A glutamate on one helix of the target, an HTH dtxR-type domain-containing protein, meets two arginines and a lysine of a 94-residue minibinder. Every structure and outcome here is computed, and no binding has been measured.

Target: MAQALELTENVEMYLKYIYLLSQKNDGPAKTGEISHHLRVAPSSVTEMLDRLQDDGLAKHQKYQGASLTRKGRDIAVKILRRHCTMEYFLAQALGVPEGKYHDEACEMEHVLSEDTAVRLRKFIKQPDTCPDCYDLEKLHCAHLVGKR

Starting binder: MNAEELKEYIEILKALKEYIEEKIEFLKEYMAERLEEFLNSDDPGNEEKEEEMEEFFEKRIRRIERAKKVYRYLDKMEKIVEVALKEAEEEENG

The two are predicted to dock like this:
Amino acid sequence: MAQALELTENVEMYLKYIYLLSQKNDGPAKTGEISHHLRVAPSSVTEMLDRLQDDGLAKHQKYQGASLTRKGRDIAVKILRRHCTMEYFLAQALGVPEGKYHDEACEMEHVLSEDTAVRLRKFIKQPDTCPDCYDLEKLHCAHLVGKR
Amino acid sequence: MNAEELKEYIEILKALKEYIEEKIEFLKEYMAERLEEFLNSDDPGNEEKEEEMEEFFEKRIRRIERAKKVYRYLDKMEKIVEVALKEAEEEENG
Repeated sequence: MAQALELTENVEMYLKYIYLLSQKNDGPAKTGEISHHLRVAPSSVTEMLDRLQDDGLAKHQKYQGASLTRKGRDIAVKILRRHCTMEYFLAQALGVPEGKYHDEACEMEHVLSEDTAVRLRKFIKQPDTCPDCYDLEKLHCAHLVGKR
Repeated sequence: MNAEELKEYIEILKALKEYIEEKIEFLKEYMAERLEEFLNSDDPGNEEKEEEMEEFFEKRIRRIERAKKVYRYLDKMEKIVEVALKEAEEEENG
């Protein structure tokens, strides 16, 4: 039970980063890039990409990288938007410093209900461009101010 | 913020606290399941497997510590908003 739930979180993290890297590259996400951002071995990335392809969430071509199907993209965008919602809340409402709120948002994004996320967005100033504004190098939304 | 908005914010903060508590319990349960599997395996003395289990536990313990910090932030904010709500209700009701 618990192992399967952590696997679901792991799948969602892959979809999120494949989405972000595909946007950055204007093309497929490379295995090495995914390995770097998720801090996992390249062989683990290959195994997960093959699983995502079998599940209809991604397309994986050897030596070319991975891209999301429509189904995979819809999941990735939803999770990334929840991630950004939590980052804005942690940073702006709770005062969590830059460098910490990304990992703390990751703890919440997979368990946060969509209803709660929608309600929370009324009380924070999350840009309408989220998640398209996410800065992959800084690991937060580009509009989020790093200083207090 | 008026009393209605403050009440909704409190509900949201409580929901977030519940989510993070459930996350902490999930991580504890996962560690317990993996420990039981390790102790019941045919090869519990395998040094390579012991190192994998130590790394597994260390990572989840760090996640639990991070989750507890988020809980404390949420708890502080909820208490602040509860005071504000009490004051707003006194002003509106006279």

That glutamate is the target's Glu107. All mutations are in the binder, and each mutant is built on and compared with the best design so far.

## Mutant 1

Lys23 pairs with target Glu9, and Arg66 with target Glu107. Do glutamate in place of Lys23 and tryptophan in place of Arg66 make a poorer binder?

Result: Yes, a far poorer one is predicted, with no reliable placement. Losing two positive charges beside an acidic surface is a likely cause.

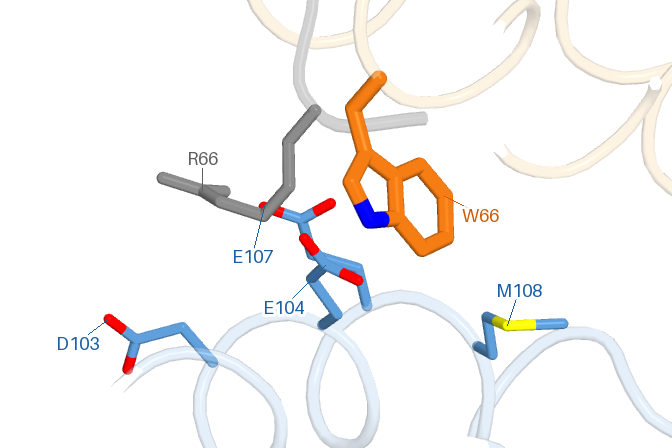
Tryptophan (orange) in place of Arg66 (gray), with target Asp103, Glu104 and Glu107 (blue). Dashes in these pictures mark polar contacts in a single prediction; the discussion ignores those that don't recur across predictions.

## Mutant 2

Glu11 pairs with target Arg119, Tyr19 hydrogen-bonds to target Ser113 and Thr116, and Arg63 bridges target Glu6, Glu9 and Glu107. Do aspartate, tryptophan and lysine in their respective places hurt or help?

Result: They hurt predicted binding and leave the pose uncertain. Lysine may span three carboxylates less well than arginine.

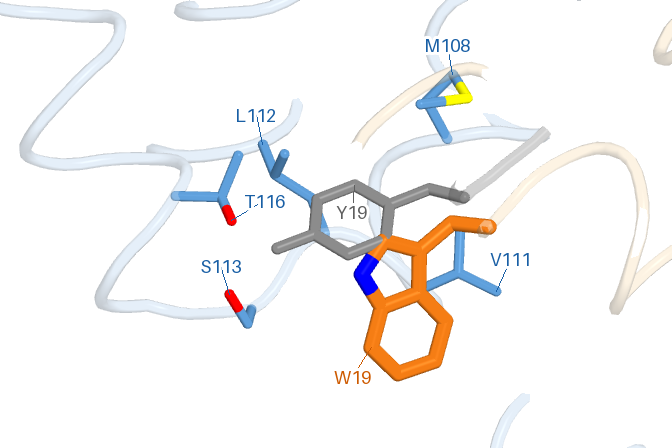
Tryptophan in place of Tyr19, with target Ser113 and Thr116.

## Mutant 3

Besides hydrogen-bonding, Tyr19 rests against target Met108 and Leu112. How do glutamate in place of Tyr19 and serine in place of Glu11, target Arg119's partner, affect the favourability of binding?

Result: It goes up in the prediction, and both mutations are kept. Ser11 hydrogen-bonds to target Arg119, and Glu19 to target Thr116 and Ser113, including the serine's backbone. A carboxylate plausibly suits these clustered donors.

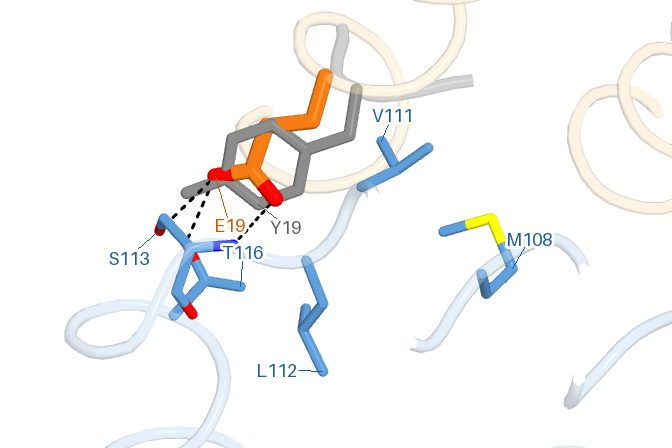
Glutamate in place of Tyr19, with target Ser113 and Thr116.

## Mutant 4

Leu16 touches target Phe89 and Thr116, while binder Asn46 and Glu90 make no lasting contact. With isoleucine, glutamate and lysine in their respective places, is binding stronger or weaker?

Result: Stronger, as modelled, and all three carry forward. Ile16 meets target Leu112 and Thr116, and binder Leu13 regains target Phe89. Repacking may explain the gain, though the two charge changes off the interface could contribute.

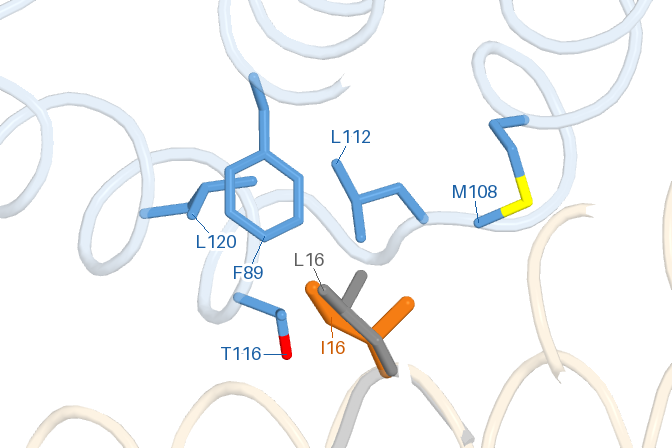
Isoleucine in place of Leu16, with target Phe89, Leu112 and Thr116.

## Mutant 5

Ile16 lies against target Leu112 and Thr116, and Tyr73 against target Val96. Is binding worse or better with tyrosine in place of Ile16 and phenylalanine in place of Tyr73?

Result: Far worse in the prediction, with no dependable pose. Tyrosine may be too large for position 16, but its effect is not isolated.

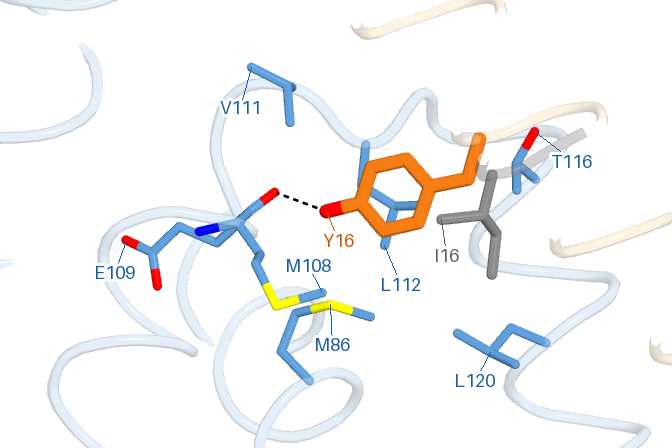
Tyrosine in place of Ile16, with target Met108, Leu112 and Thr116.

## Mutant 6

Tyr9 touches target Phe89 and Phe123, Tyr30 covers target Ala2, Gln3 and Glu6, and Arg60 pairs with that glutamate. Do leucine, proline and tryptophan in their respective places make a poorer binder?

Result: Yes, a poorer one is predicted. Leu9 keeps only target Phe123, Pro30 and Trp60 make no lasting contact, and binder Arg63 loses target Glu6. Proline may also distort the helix.

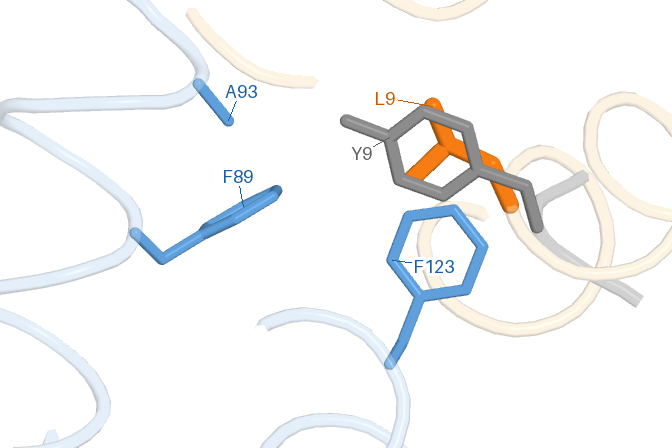
Leucine in place of Tyr9, with target Phe89 and Phe123.

## Mutant 7

Tyr30 covers the target's N-terminal end, Arg63 bridges three target glutamates, and Val70 touches target Glu104 and Met108. Do leucine, glutamine and serine in their respective places hurt or help?

Result: They greatly hurt predicted binding, and no clear pose emerges. Losing both charge pairing and nonpolar surface is probably responsible.

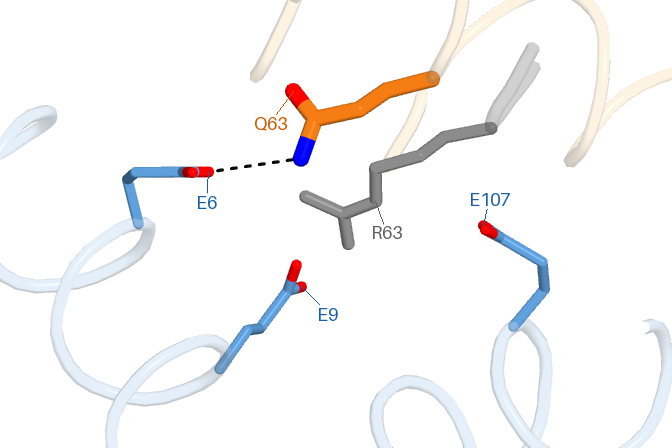
Glutamine in place of Arg63, with target Glu6, Glu9 and Glu107.

## Mutant 8

Phe26 touches target Ala2 and Leu5, Arg66 target Asp103 and Glu107, and Met77 target Leu94. How do tyrosine, glutamine and tyrosine in their respective places affect the favourability of binding?

Result: It is essentially unaffected in the model. Tyr26 adds hydrogen bonds to the target backbone and Tyr77 adds target Phe89 and Ala93, while Gln66 loses target Asp103. Gains and losses may cancel.

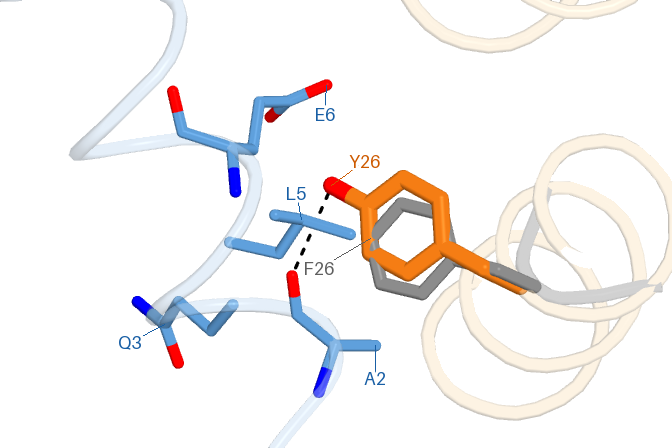
Tyrosine in place of Phe26, with target Ala2, Leu5 and Glu6.

## Mutant 9

Phe26 and Arg66 start with those same contacts, and Ala67 grazes target Glu107. With lysine, tyrosine and leucine in their respective places, is binding stronger or weaker?

Result: Neither; it is predicted to be about equal. Tyr66 hydrogen-bonds to target Asp103 and Leu67 rests on target Glu107, perhaps compensating for Lys26 keeping only target Leu5.

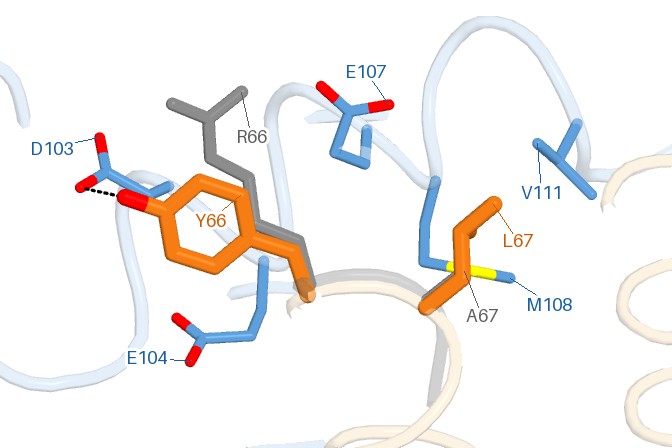
Tyrosine in place of Arg66 and leucine in place of Ala67, with target Asp103 and Glu107.

## Mutant 10

Leu27 brushes target Glu6, and binder Glu58 has no regular target partner. Is binding worse or better with isoleucine in place of Leu27 and arginine in place of Glu58?

Result: Neither; computed binding is about unchanged, probably because neither new side chain engages the target.

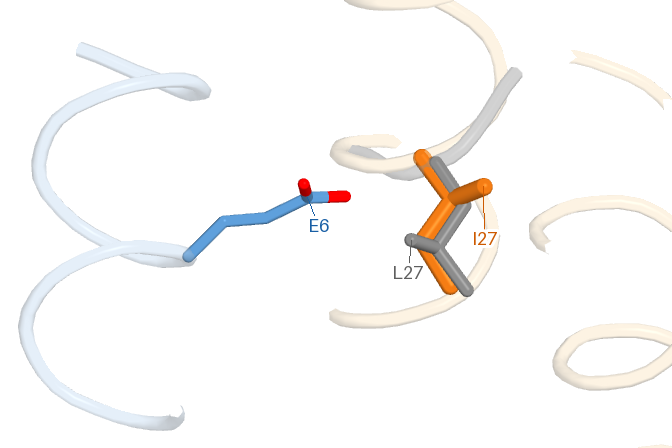
Isoleucine in place of Leu27, with target Glu6.

## Mutant 11

Phe26 lies on target Ala2 and Leu5, while binder Phe56 is outside the interface. Do lysine in place of Phe26 and valine in place of Phe56 make a poorer binder?

Result: No, a roughly equivalent one is predicted. Binder Lys26 and Lys23 both touch target Leu5, suggesting that the ring at 26 is dispensable.

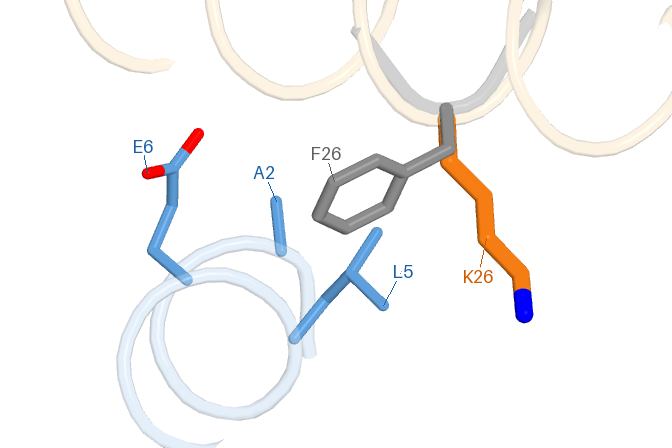
Lysine in place of Phe26, with target Ala2 and Leu5.

## Mutant 12

Arg60 pairs with target Glu6, Arg66 touches target Asp103 and Glu107, and Lys69 pairs with target Glu104. Do glutamine, lysine and asparagine in their respective places hurt or help?

Result: Neither, as modelled. Gln60 loses contact, Lys66 keeps both partners, and Asn69 hydrogen-bonds to target Glu104. The two lost salt bridges appear to matter little.

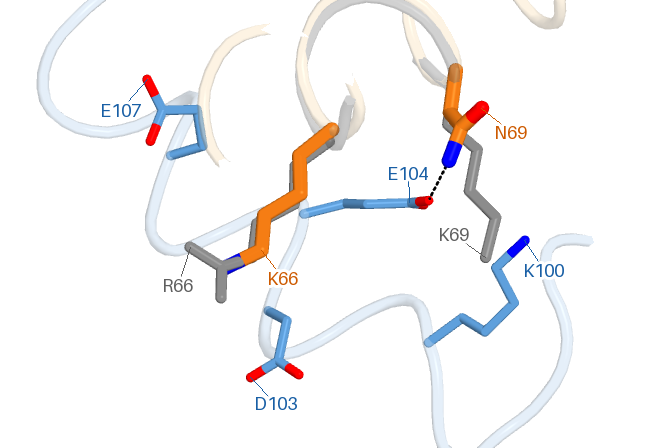
Lysine in place of Arg66 and asparagine in place of Lys69, with target Asp103, Glu104 and Glu107.

## Mutant 13

Glu5 grazes target Phe123, and Phe26 touches target Ala2 and Leu5. How do proline in place of Glu5 and leucine in place of Phe26 affect the favourability of binding?

Result: It is predicted to stay about level. Leu26 keeps target Leu5, while binder Met1 leaves target Phe123. Proline is probably tolerated so near the helix's start.

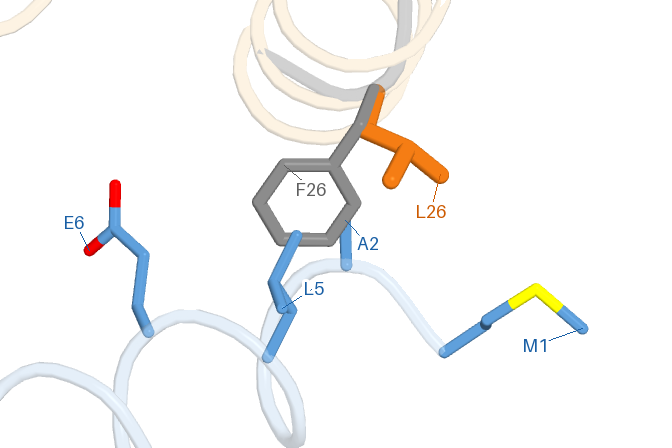
Leucine in place of Phe26, with target Ala2 and Leu5.

## Mutant 14

Glu5 brushes target Phe123, Ile16 touches target Leu112 and Thr116, and Ala67 just reaches target Glu107. With glutamine, leucine and phenylalanine in their respective places, is binding stronger or weaker?

Result: Neither; modelled binding is about equal. Leu16 trades target Leu112 for Phe89, and Phe67 covers target Glu107, Met108 and Val111. The ring may offset the return to leucine, or both changes may be neutral.

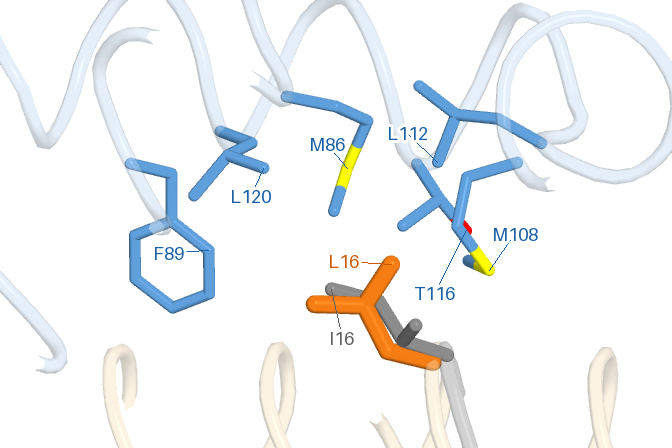
Leucine in place of Ile16, with target Phe89, Leu112 and Thr116.

## Mutant 15

Phe26 touches target Ala2 and Leu5, Ala67 grazes target Glu107, and Lys69 pairs with target Glu104. Is binding worse or better with glutamate, leucine and aspartate in their respective places?

Result: Better in the prediction, and all three are kept. Glu26 touches target Leu5, and Leu67 rests on target Glu107, which regains its salt bridge with binder Arg66. Asp69 pairs with target Lys100 but sits near the like-charged Glu104. The rearranged charge pairs may help, though the contacts do not settle why.

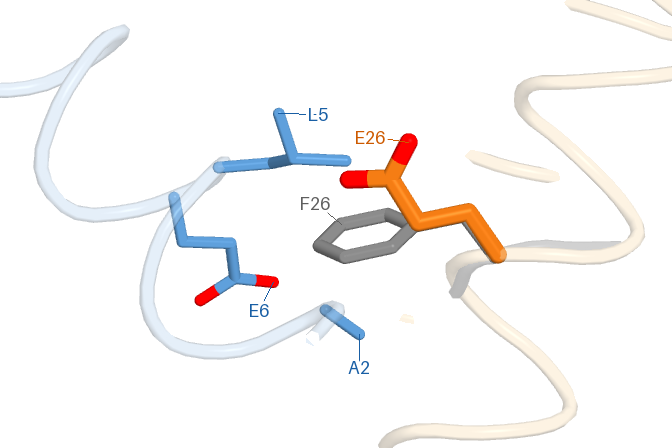
Glutamate in place of Phe26, with target Ala2, Leu5 and Glu6.

## Mutant 16

Ile12 nestles against target Arg119, Leu120 and Phe123, and Leu67 against target Glu107. Do tryptophan in place of Ile12 and asparagine in place of Leu67 make a poorer binder?

Result: Yes, a far poorer one is predicted, without a trustworthy pose. Tryptophan plausibly overfills its site, although asparagine may share the blame.

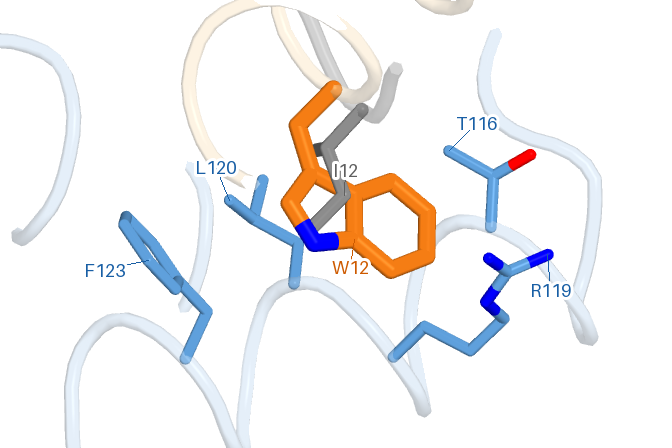
Tryptophan in place of Ile12, with target Arg119, Leu120 and Phe123.

## What the target wants

Mutant 15 is the best overall and includes the mutations of mutants 3 and 4. It is predicted to bind far better than the start, through a confidently modelled interface.

Final binder: MNAEELKEYISILKAIKEEIEEKIEELKEYMAERLEEFLNSDDPGEEEKEEEMEEFFEKRIRRIERLKDVYRYLDKMEKIVEVALKEAEKEENG

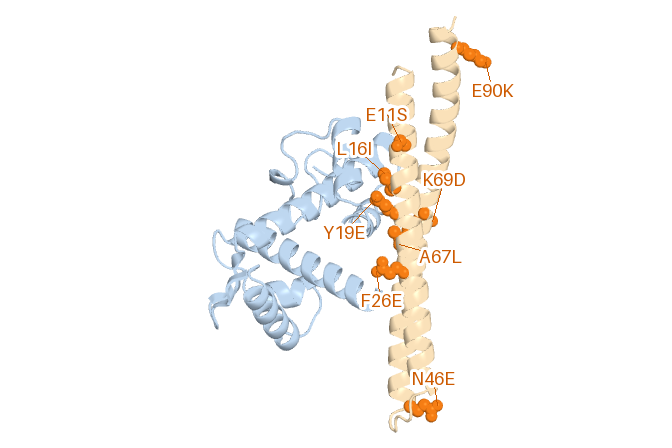
The final complex, with the target pale blue, the binder pale orange and side chains that differ from the start as orange spheres.

Because the mutations come in groups, lessons about single positions are inferences. The predictions favor medium-sized aliphatic side chains at binder positions 12 and 16, with Tyr9, Leu13, Ile20, Val70, Tyr73, Leu74 and Met77 covering the target's hydrophobic surface. They also favor glutamate at 19, facing target Ser113 and Thr116, together with serine at 11.

Against target Glu6, Glu9 and Glu107, they favor keeping binder Lys23 and Arg63, with Tyr30 alongside. Binder positions 26, 66, 67 and 69 accept varied chemistry, with glutamate, arginine, leucine and aspartate the best combination tried. The predictions argue against large aromatics at 12 or 16, an acid at 23, proline at 30 and replacing Arg63.